Student: How does a binder satisfy both the backbone hydrogen-bonding groups of a strand and the greasy side chains around it? That is the problem at this site on bacterial purine-nucleoside phosphorylase.

The target is: MLISDHLNLPQRSPLVGRTGSERFVNMVDAYDPELKRLAAQVAQAQGAMLFEGVYAWFLGPQFETPAEIRMARLLGADAVGMSTVPETILARYLGLRVLALSFITNLGAGLSAEHLSHAHTLSQAQEGSAKASRLLADIIGQLPC

The starting minibinder, of 72 residues, is: SAVRIIFDSRDPRTGERTLVIVVFSPSQEERARRIHADVARELGMVPIPDPDAIAAEAELDGEHIVPRLYEN

This is the structural model for those sequences.
């Protein structure tokens, strides 16, 4: 998934405790529109599926509850996870451009009947990982200096 | 070759992989290295050598690094 925006649900920031006016970072277009377009073009050229969506940040480490997943969807999230957001905040604080990609290796994140099959889940993860590695290498190779 | 910062996180619960790729000009290299140091320290990430990256690719294993902000 190509990350288009995020929801900072914990309301935590690596900028807390920093000084200076530059800590008041503008997070509009934090995920660079031009880099996203480039990633989408690379994916299309390979015939790869690259879905664009919103990432909701949860602290974990426990799994999100069914009610928390419903809340995240209602708020406009397309994925949930425990990473990405602080790295992006720090990069934007330094005035650097960000491209973020989330690769789902498990179908339905414990929500589908196929997830009950351990052997099938491992096969899905391995296949997705190999395809994701090829796409990633080509995207990185085409990023601007 | 081009220089990039890549934060490569794996969720040990789901196996979901997320990459944050930071792109910068040569004039921003010192700032970009500072983000690498700051993120690695605050997130407990371990640098991974990559010929296309100066800063760490953070690879999380099941024992050492979890992309759990504010954990360890």
């Amino acid at each position: 998934m190509l990350i288009s925006d995020h929801l900072n649900l914990p309301q935590r920031s690596p900028l807390v405790g920093r000084t200076g006016s530059e800590r008041f970072v503008n997070m509009v277009d934090a995920y660079d529109p031009e880099l996203k377009r480039l990633a989408a073009q690379v994916a299309q050229a390979q015939g790869a599926m690259l879905f664009e969506g919103v990432y909701a940040w949860f602290l974990g480490p426990q799994f999100e509850t069914p009610a928390e997943i419903r809340m995240a969807r209602l708020l406009g999230a397309d994925a949930v996870g425990m990473s990405t957001v602080p790295e992006t905040i720090l990069a934007r604080y330094l005035g650097l451009r960000v491209l973020a990609l989330s690769f789902i290796t498990n179908l339905g994140a414990g929500l589908s009947a196929e997830h009950l099959s351990h052997a099938h889940t491992l096969s899905q993860a391995q296949e997705g990982s190999a395809k994701a590695s090829r796409l990633l290498a080509d995207i990185i190779g085409q990023l601007p200096c | 070759s081009a220089v990039r910062i890549i934060f490569d996180s794996r969720d040990p619960r789901t196996g979901e992989r997320t990459l944050v790729i930071v792109v910068f000009s040569p004039s921003q290299e010192e700032r970009a290295r500072r983000i690498h140091a700051d993120v690695a320290r605050e997130l407990g990430m371990v640098p991974i050598p990559d010929p296309d990256a100066i800063a760490a690719e953070a690879e999380l294993d099941g024992e050492h690094i979890v992309p759990r902000l504010y954990e360890n």

Tutor: All structures and binding effects here are computed predictions, not experimental findings. The binder's second strand pairs with the target's backbone from R97 to F103. Its helix rests on target P86, L90 and A91, and its first strand meets target I140 and L143. Each step makes replacements in the working design, the best binder so far.

Student: What happens with R13Y, P26I and L69K?

Tutor: The modelled interface deteriorates. The binder's loop residue R13 forms a salt bridge with target E64, hydrogen-bonds to the backbone of Q62 and lies against F63 and M82. Tyrosine keeps none of this, and the binder shifts. Positions 26 and 69 make no lasting contact, so losing the arginine is the likeliest cause.

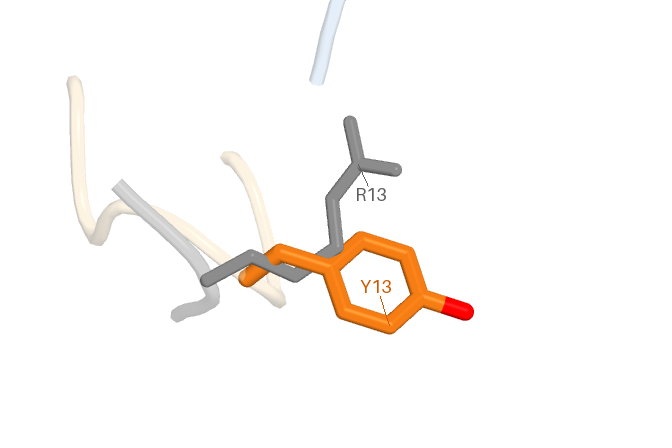
R13Y, with the old binder laid onto the new pose; close-ups show old side chains gray, new ones orange and any nearby target residues blue. Here and below, any dashes link polar atoms that lie close in one sampled model; some don't hold up in repeat predictions, and the text doesn't count them.

Student: And V23Y, E42R and Y70F?

Tutor: That variant is predicted to bind far worse, and it has no reliable placement. Binder V23 pairs with the backbone of target R97, whereas E42 only grazes the target and Y70 makes no steady contact. A bulky ring may crowd the paired strand, though this step cannot isolate that.

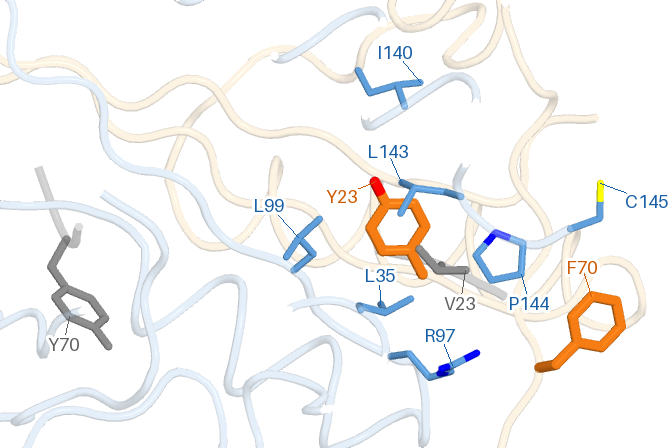
V23Y and Y70F laid onto the earlier pose, with target L35, R97, L99 and L143.

Student: What about R17K, V23I and A32P?

Tutor: Together they are predicted to be strongly deleterious, leaving the binding geometry uncertain. Binder R17 and V23 pair with target F103 and R97, while A32 sits in the helix. Proline lacks the amide hydrogen a helix needs, but either strand replacement could also contribute.

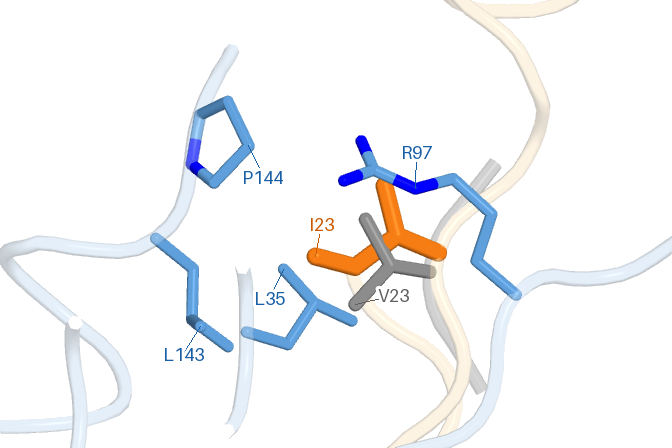
V23I beside target L35, R97, L143 and P144.

Student: What does L43Y do alone?

Tutor: Predicted binding is worse. L43, on the binder's helix, rests against target P86. A larger, more polar ring may fit poorly in this design, but without a dependable pose the contacts cannot say.

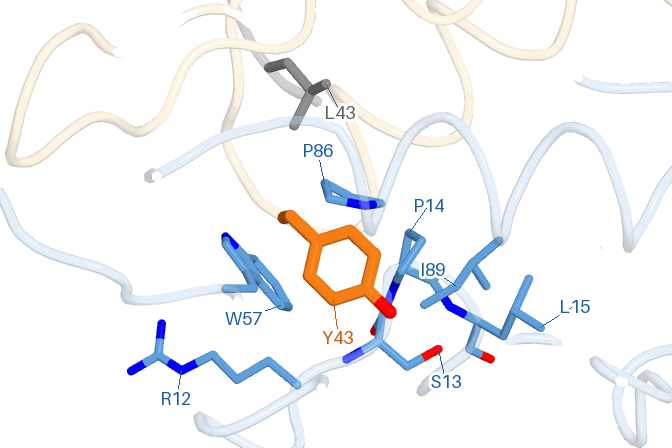
L43Y laid onto the earlier pose, near target R12, W57 and P86.

Student: How about V20Y, I35V and Y70Q?

Tutor: The modelled interface deteriorates. The binder shifts, with strand position 20 leaving target T84 for L99, I140 and L143. Helix position 35 loses target L90 and A91, and position 70 stays uninvolved. Enlarging one side chain while shrinking another may upset how strand and helix sit together.

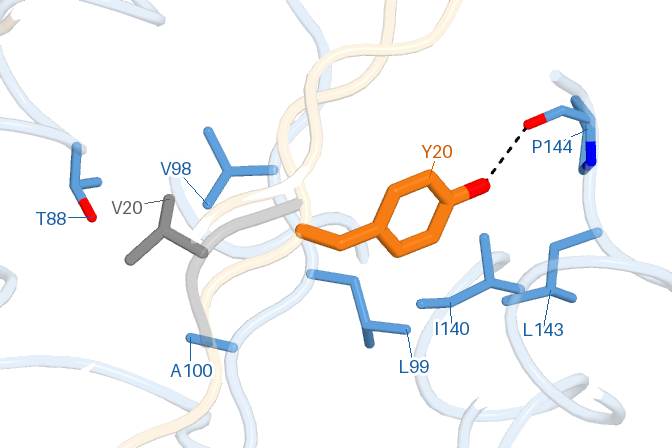
V20Y among target T88, L99, I140 and L143.

Student: And E16D with R68A?

Tutor: The pair is predicted to be deleterious, with no well-defined complex. Binder E16 lies against target I104, while R68 only brushes target M82. Aspartate keeps the charge but may be too short for that packing.

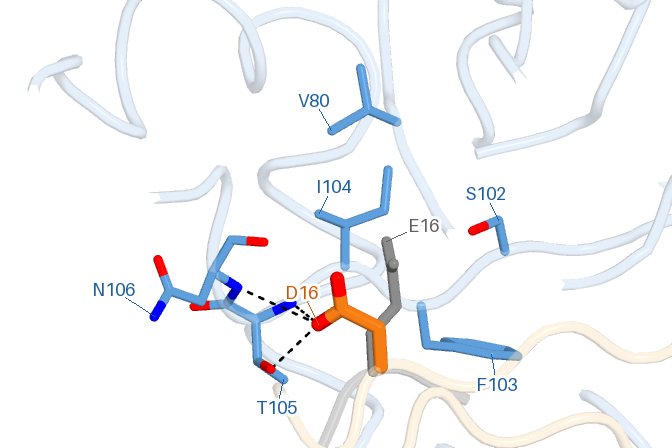
E16D near target V80, S102, I104 and T105.

Student: What about R13V by itself?

Tutor: It is predicted to bind worse, and its placement is unresolved. Valine can supply neither the salt bridge to target E64 nor a side-chain hydrogen bond, which suggests that arginine's reach and polarity matter.

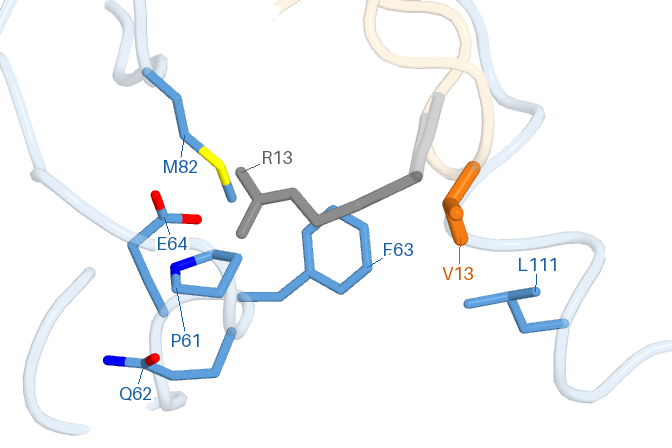
R13V with target Q62, F63, E64 and M82.

Student: What follows from G15N and I21S?

Tutor: The modelled interface deteriorates, and no clear pose emerges. Binder G15 has no steady contact, but I21 meets target L99 through both backbone and side chain. Small, polar serine probably covers that leucine poorly, though losing glycine's flexibility could matter too.

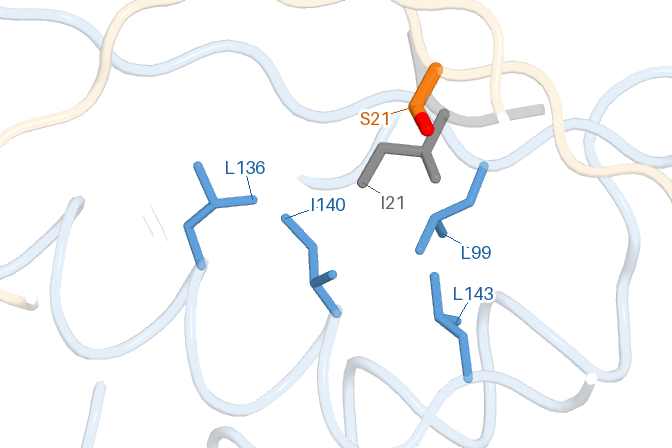
I21S laid onto the earlier pose, with target L99, L136, I140 and L143.

Student: And R13Q with F24L?

Tutor: This design is predicted to bind far worse and cannot be placed confidently. Glutamine is polar but lacks the charge that pairs with target E64. The binder's loop residue F24 only skims target L96, so its share is unclear.

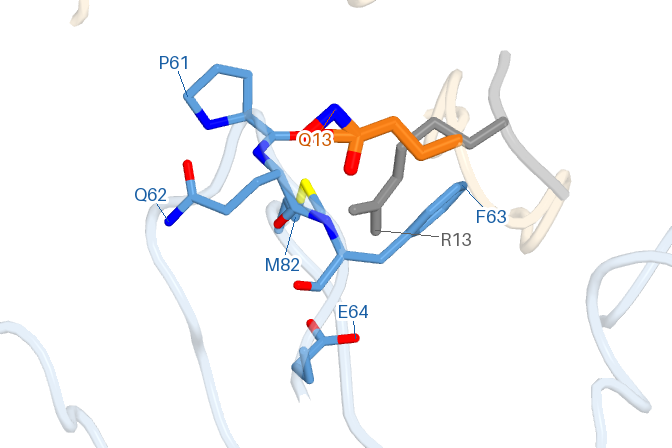
R13Q beside target Q62, F63, E64 and M82.

Student: What does R17D do?

Tutor: It is predicted to be strongly deleterious, leaving no trustworthy pose. Binder R17 bonds to target F103 through its backbone, which aspartate could also do, so that contact does not explain the result. Charge reversal or aspartate's low preference for strands might.

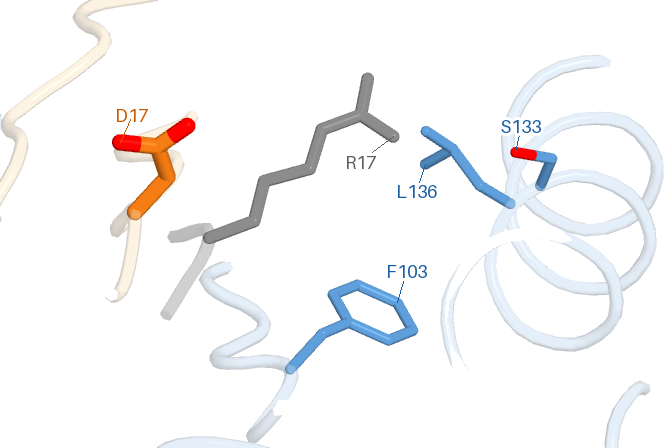
R17D laid onto the earlier pose, near target F103, S133 and L136.

Student: And F24N alone?

Tutor: Predicted binding worsens, and the arrangement becomes uncertain. The ring's marginal contact with target L96 hardly accounts for this; perhaps it supports the binder's own fold.

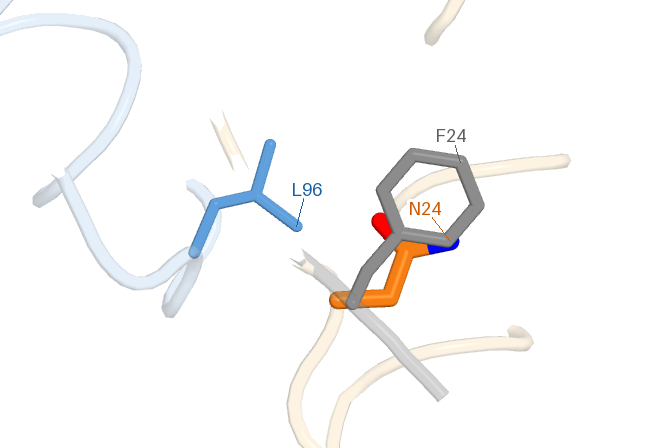
F24N beside target L96.

Student: How does F7I fare?

Tutor: It is predicted to be neutral, so the starting sequence remains the working design. Binder F7, in the first strand, has no stable contact, whereas isoleucine reaches target I140 in a shifted pose. Other contacts appear too, without a net gain.

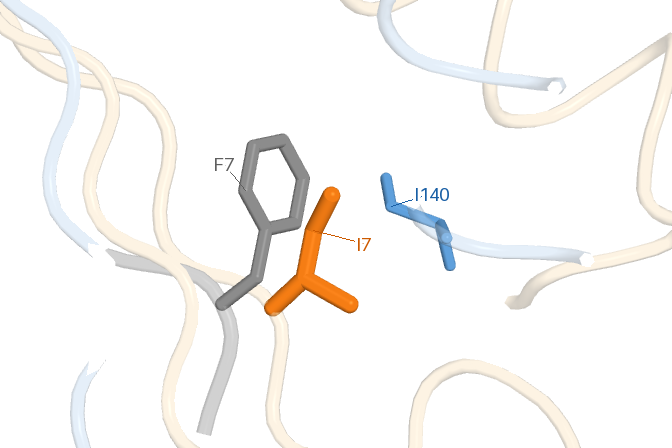
F7I with target I140, the old binder laid onto the new pose.

Student: What about L19I and D38E?

Tutor: The modelled interface improves, and both enter the working design. Binder position 19 keeps its backbone bond to target L101 and its packing against F103 and L136. On the helix, D38 scarcely reaches target R18, while the longer glutamate forms a salt bridge with it and touches target L90. That reach may help, as may isoleucine's preference for strands, but the pose also shifts and the effects cannot be separated.

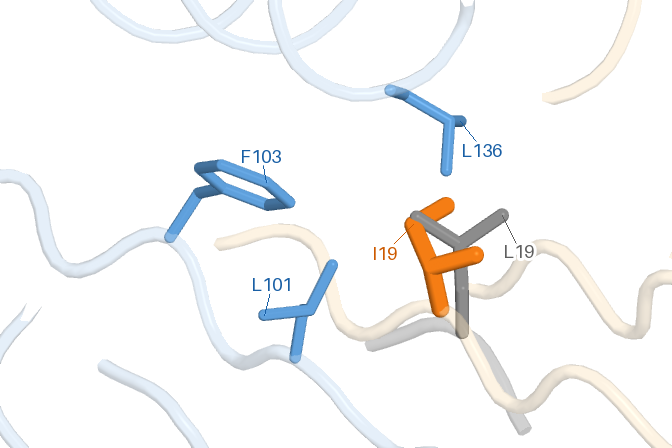
L19I with target L101, F103 and L136.

Student: And R13M with I21A?

Tutor: They are predicted to be deleterious and are not kept. Methionine still touches target F63 but loses the links to Q62, E64 and M82. Alanine keeps the backbone pairing while giving up packing against target L99 and L143. Either loss could be responsible.

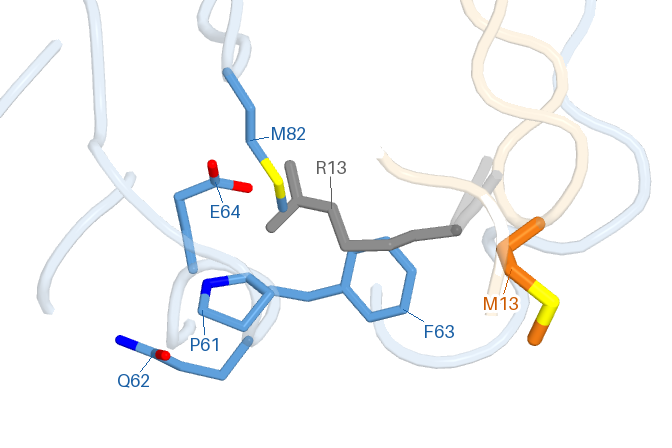
R13M near target Q62, F63, E64 and M82.

Student: What happens with I35L and L43Y together?

Tutor: The design is predicted to bind far better, and both carry forward. Binder position 35 keeps target L90, A91 and L94 and trades E87 for the nonpolar L96. Position 43 leaves target R12 and W57, stays on P86, and hydrogen-bonds to E87 and the backbone of T84. Since L43Y alone is predicted to harm the starting design, any benefit from it seems to depend on I35L, the previously kept replacements, or both.

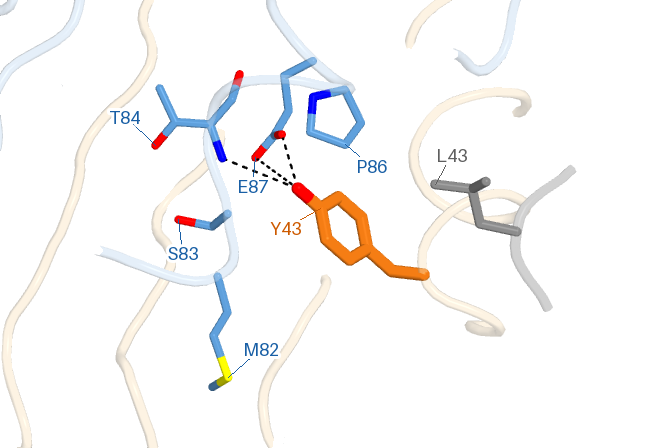
L43Y with target S83, T84, P86 and E87, the old binder laid onto the new pose.

Student: How about E16Q, E42R and P67A?

Tutor: The combination is predicted to be beneficial and joins the working design. Binder position 16 stays against target I104 but moves its hydrogen bonds from T105 to S102 and the backbone of V80, while binder G15 pairs with target T105. Position 42 moves from target P14 to P86, and 67 makes no lasting contact. Longer strand pairing may outweigh some contacts lost by binder R13 and I19, though no single replacement can take the credit.

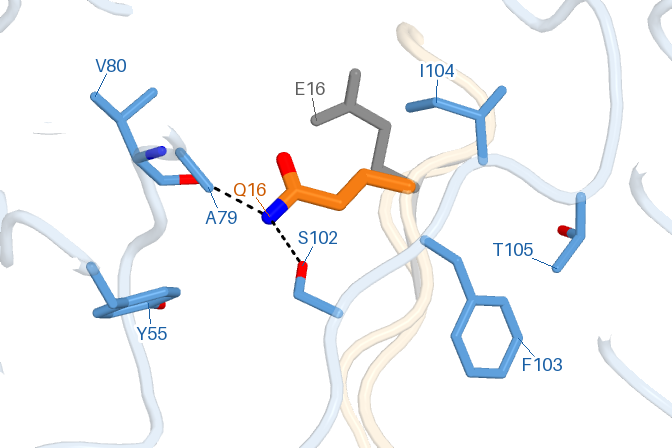
E16Q among target V80, S102, I104 and T105.

Student: And E63L?

Tutor: The modelled interface improves, so the replacement stays. Binder E63, in the fourth strand, touches target M82 and hydrogen-bonds to its backbone. Leucine keeps only the packing, which suggests that a nonpolar neighbour suits this methionine better than a charged one.

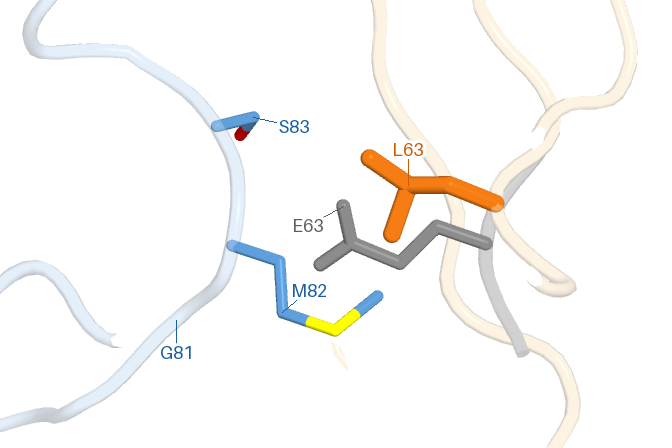
E63L beside target G81, M82 and S83.

Student: Which design comes out best overall?

Tutor: The one carrying E16Q, L19I, I35L, D38E, E42R, L43Y, E63L and P67A. It is predicted to bind far better than the start, with a confidently modelled interface.

Its sequence is: SAVRIIFDSRDPRTGQRTIVIVVFSPSQEERARRLHAEVARRYGMVPIPDPDAIAAEAELDGLHIVARLYEN

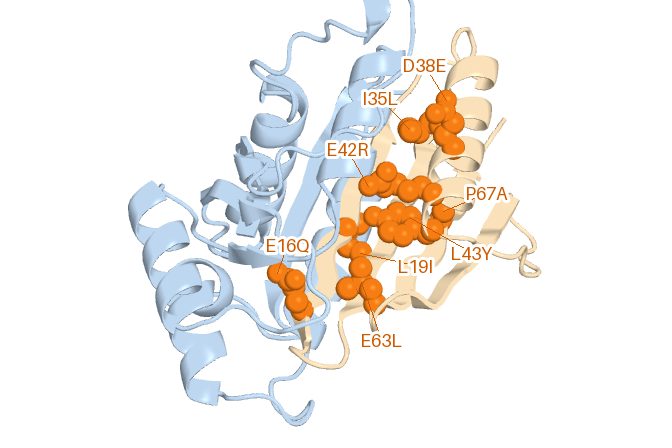
The whole final complex, with the target pale blue, the binder pale orange and side chains that differ from the start as orange spheres.

Student: So what does this target want from a binder?

Tutor: The predictions favor a strand paired through binder positions 15, 17, 19, 21 and 23, with branched nonpolar side chains from 19 to 23 covering target residues such as L96, L99 and L136. They favor arginine at binder position 13, by the target's F63 loop, and leucine at 63 against target M82.

On the binder's helix, the favored combination is leucine at 35 for the patch around target L90 and L94, glutamate at 38 for target R18, and tyrosine at 43 for target E87. These, like glutamine at 16, gain their support only in combinations.

The predictions argue against replacing binder R13, putting aspartate at 17 or asparagine at 24, and adding tyrosine at 43 alone to the starting design. Less directly, they disfavor small side chains at 21, bulky rings at 20 or 23, and proline within the helix.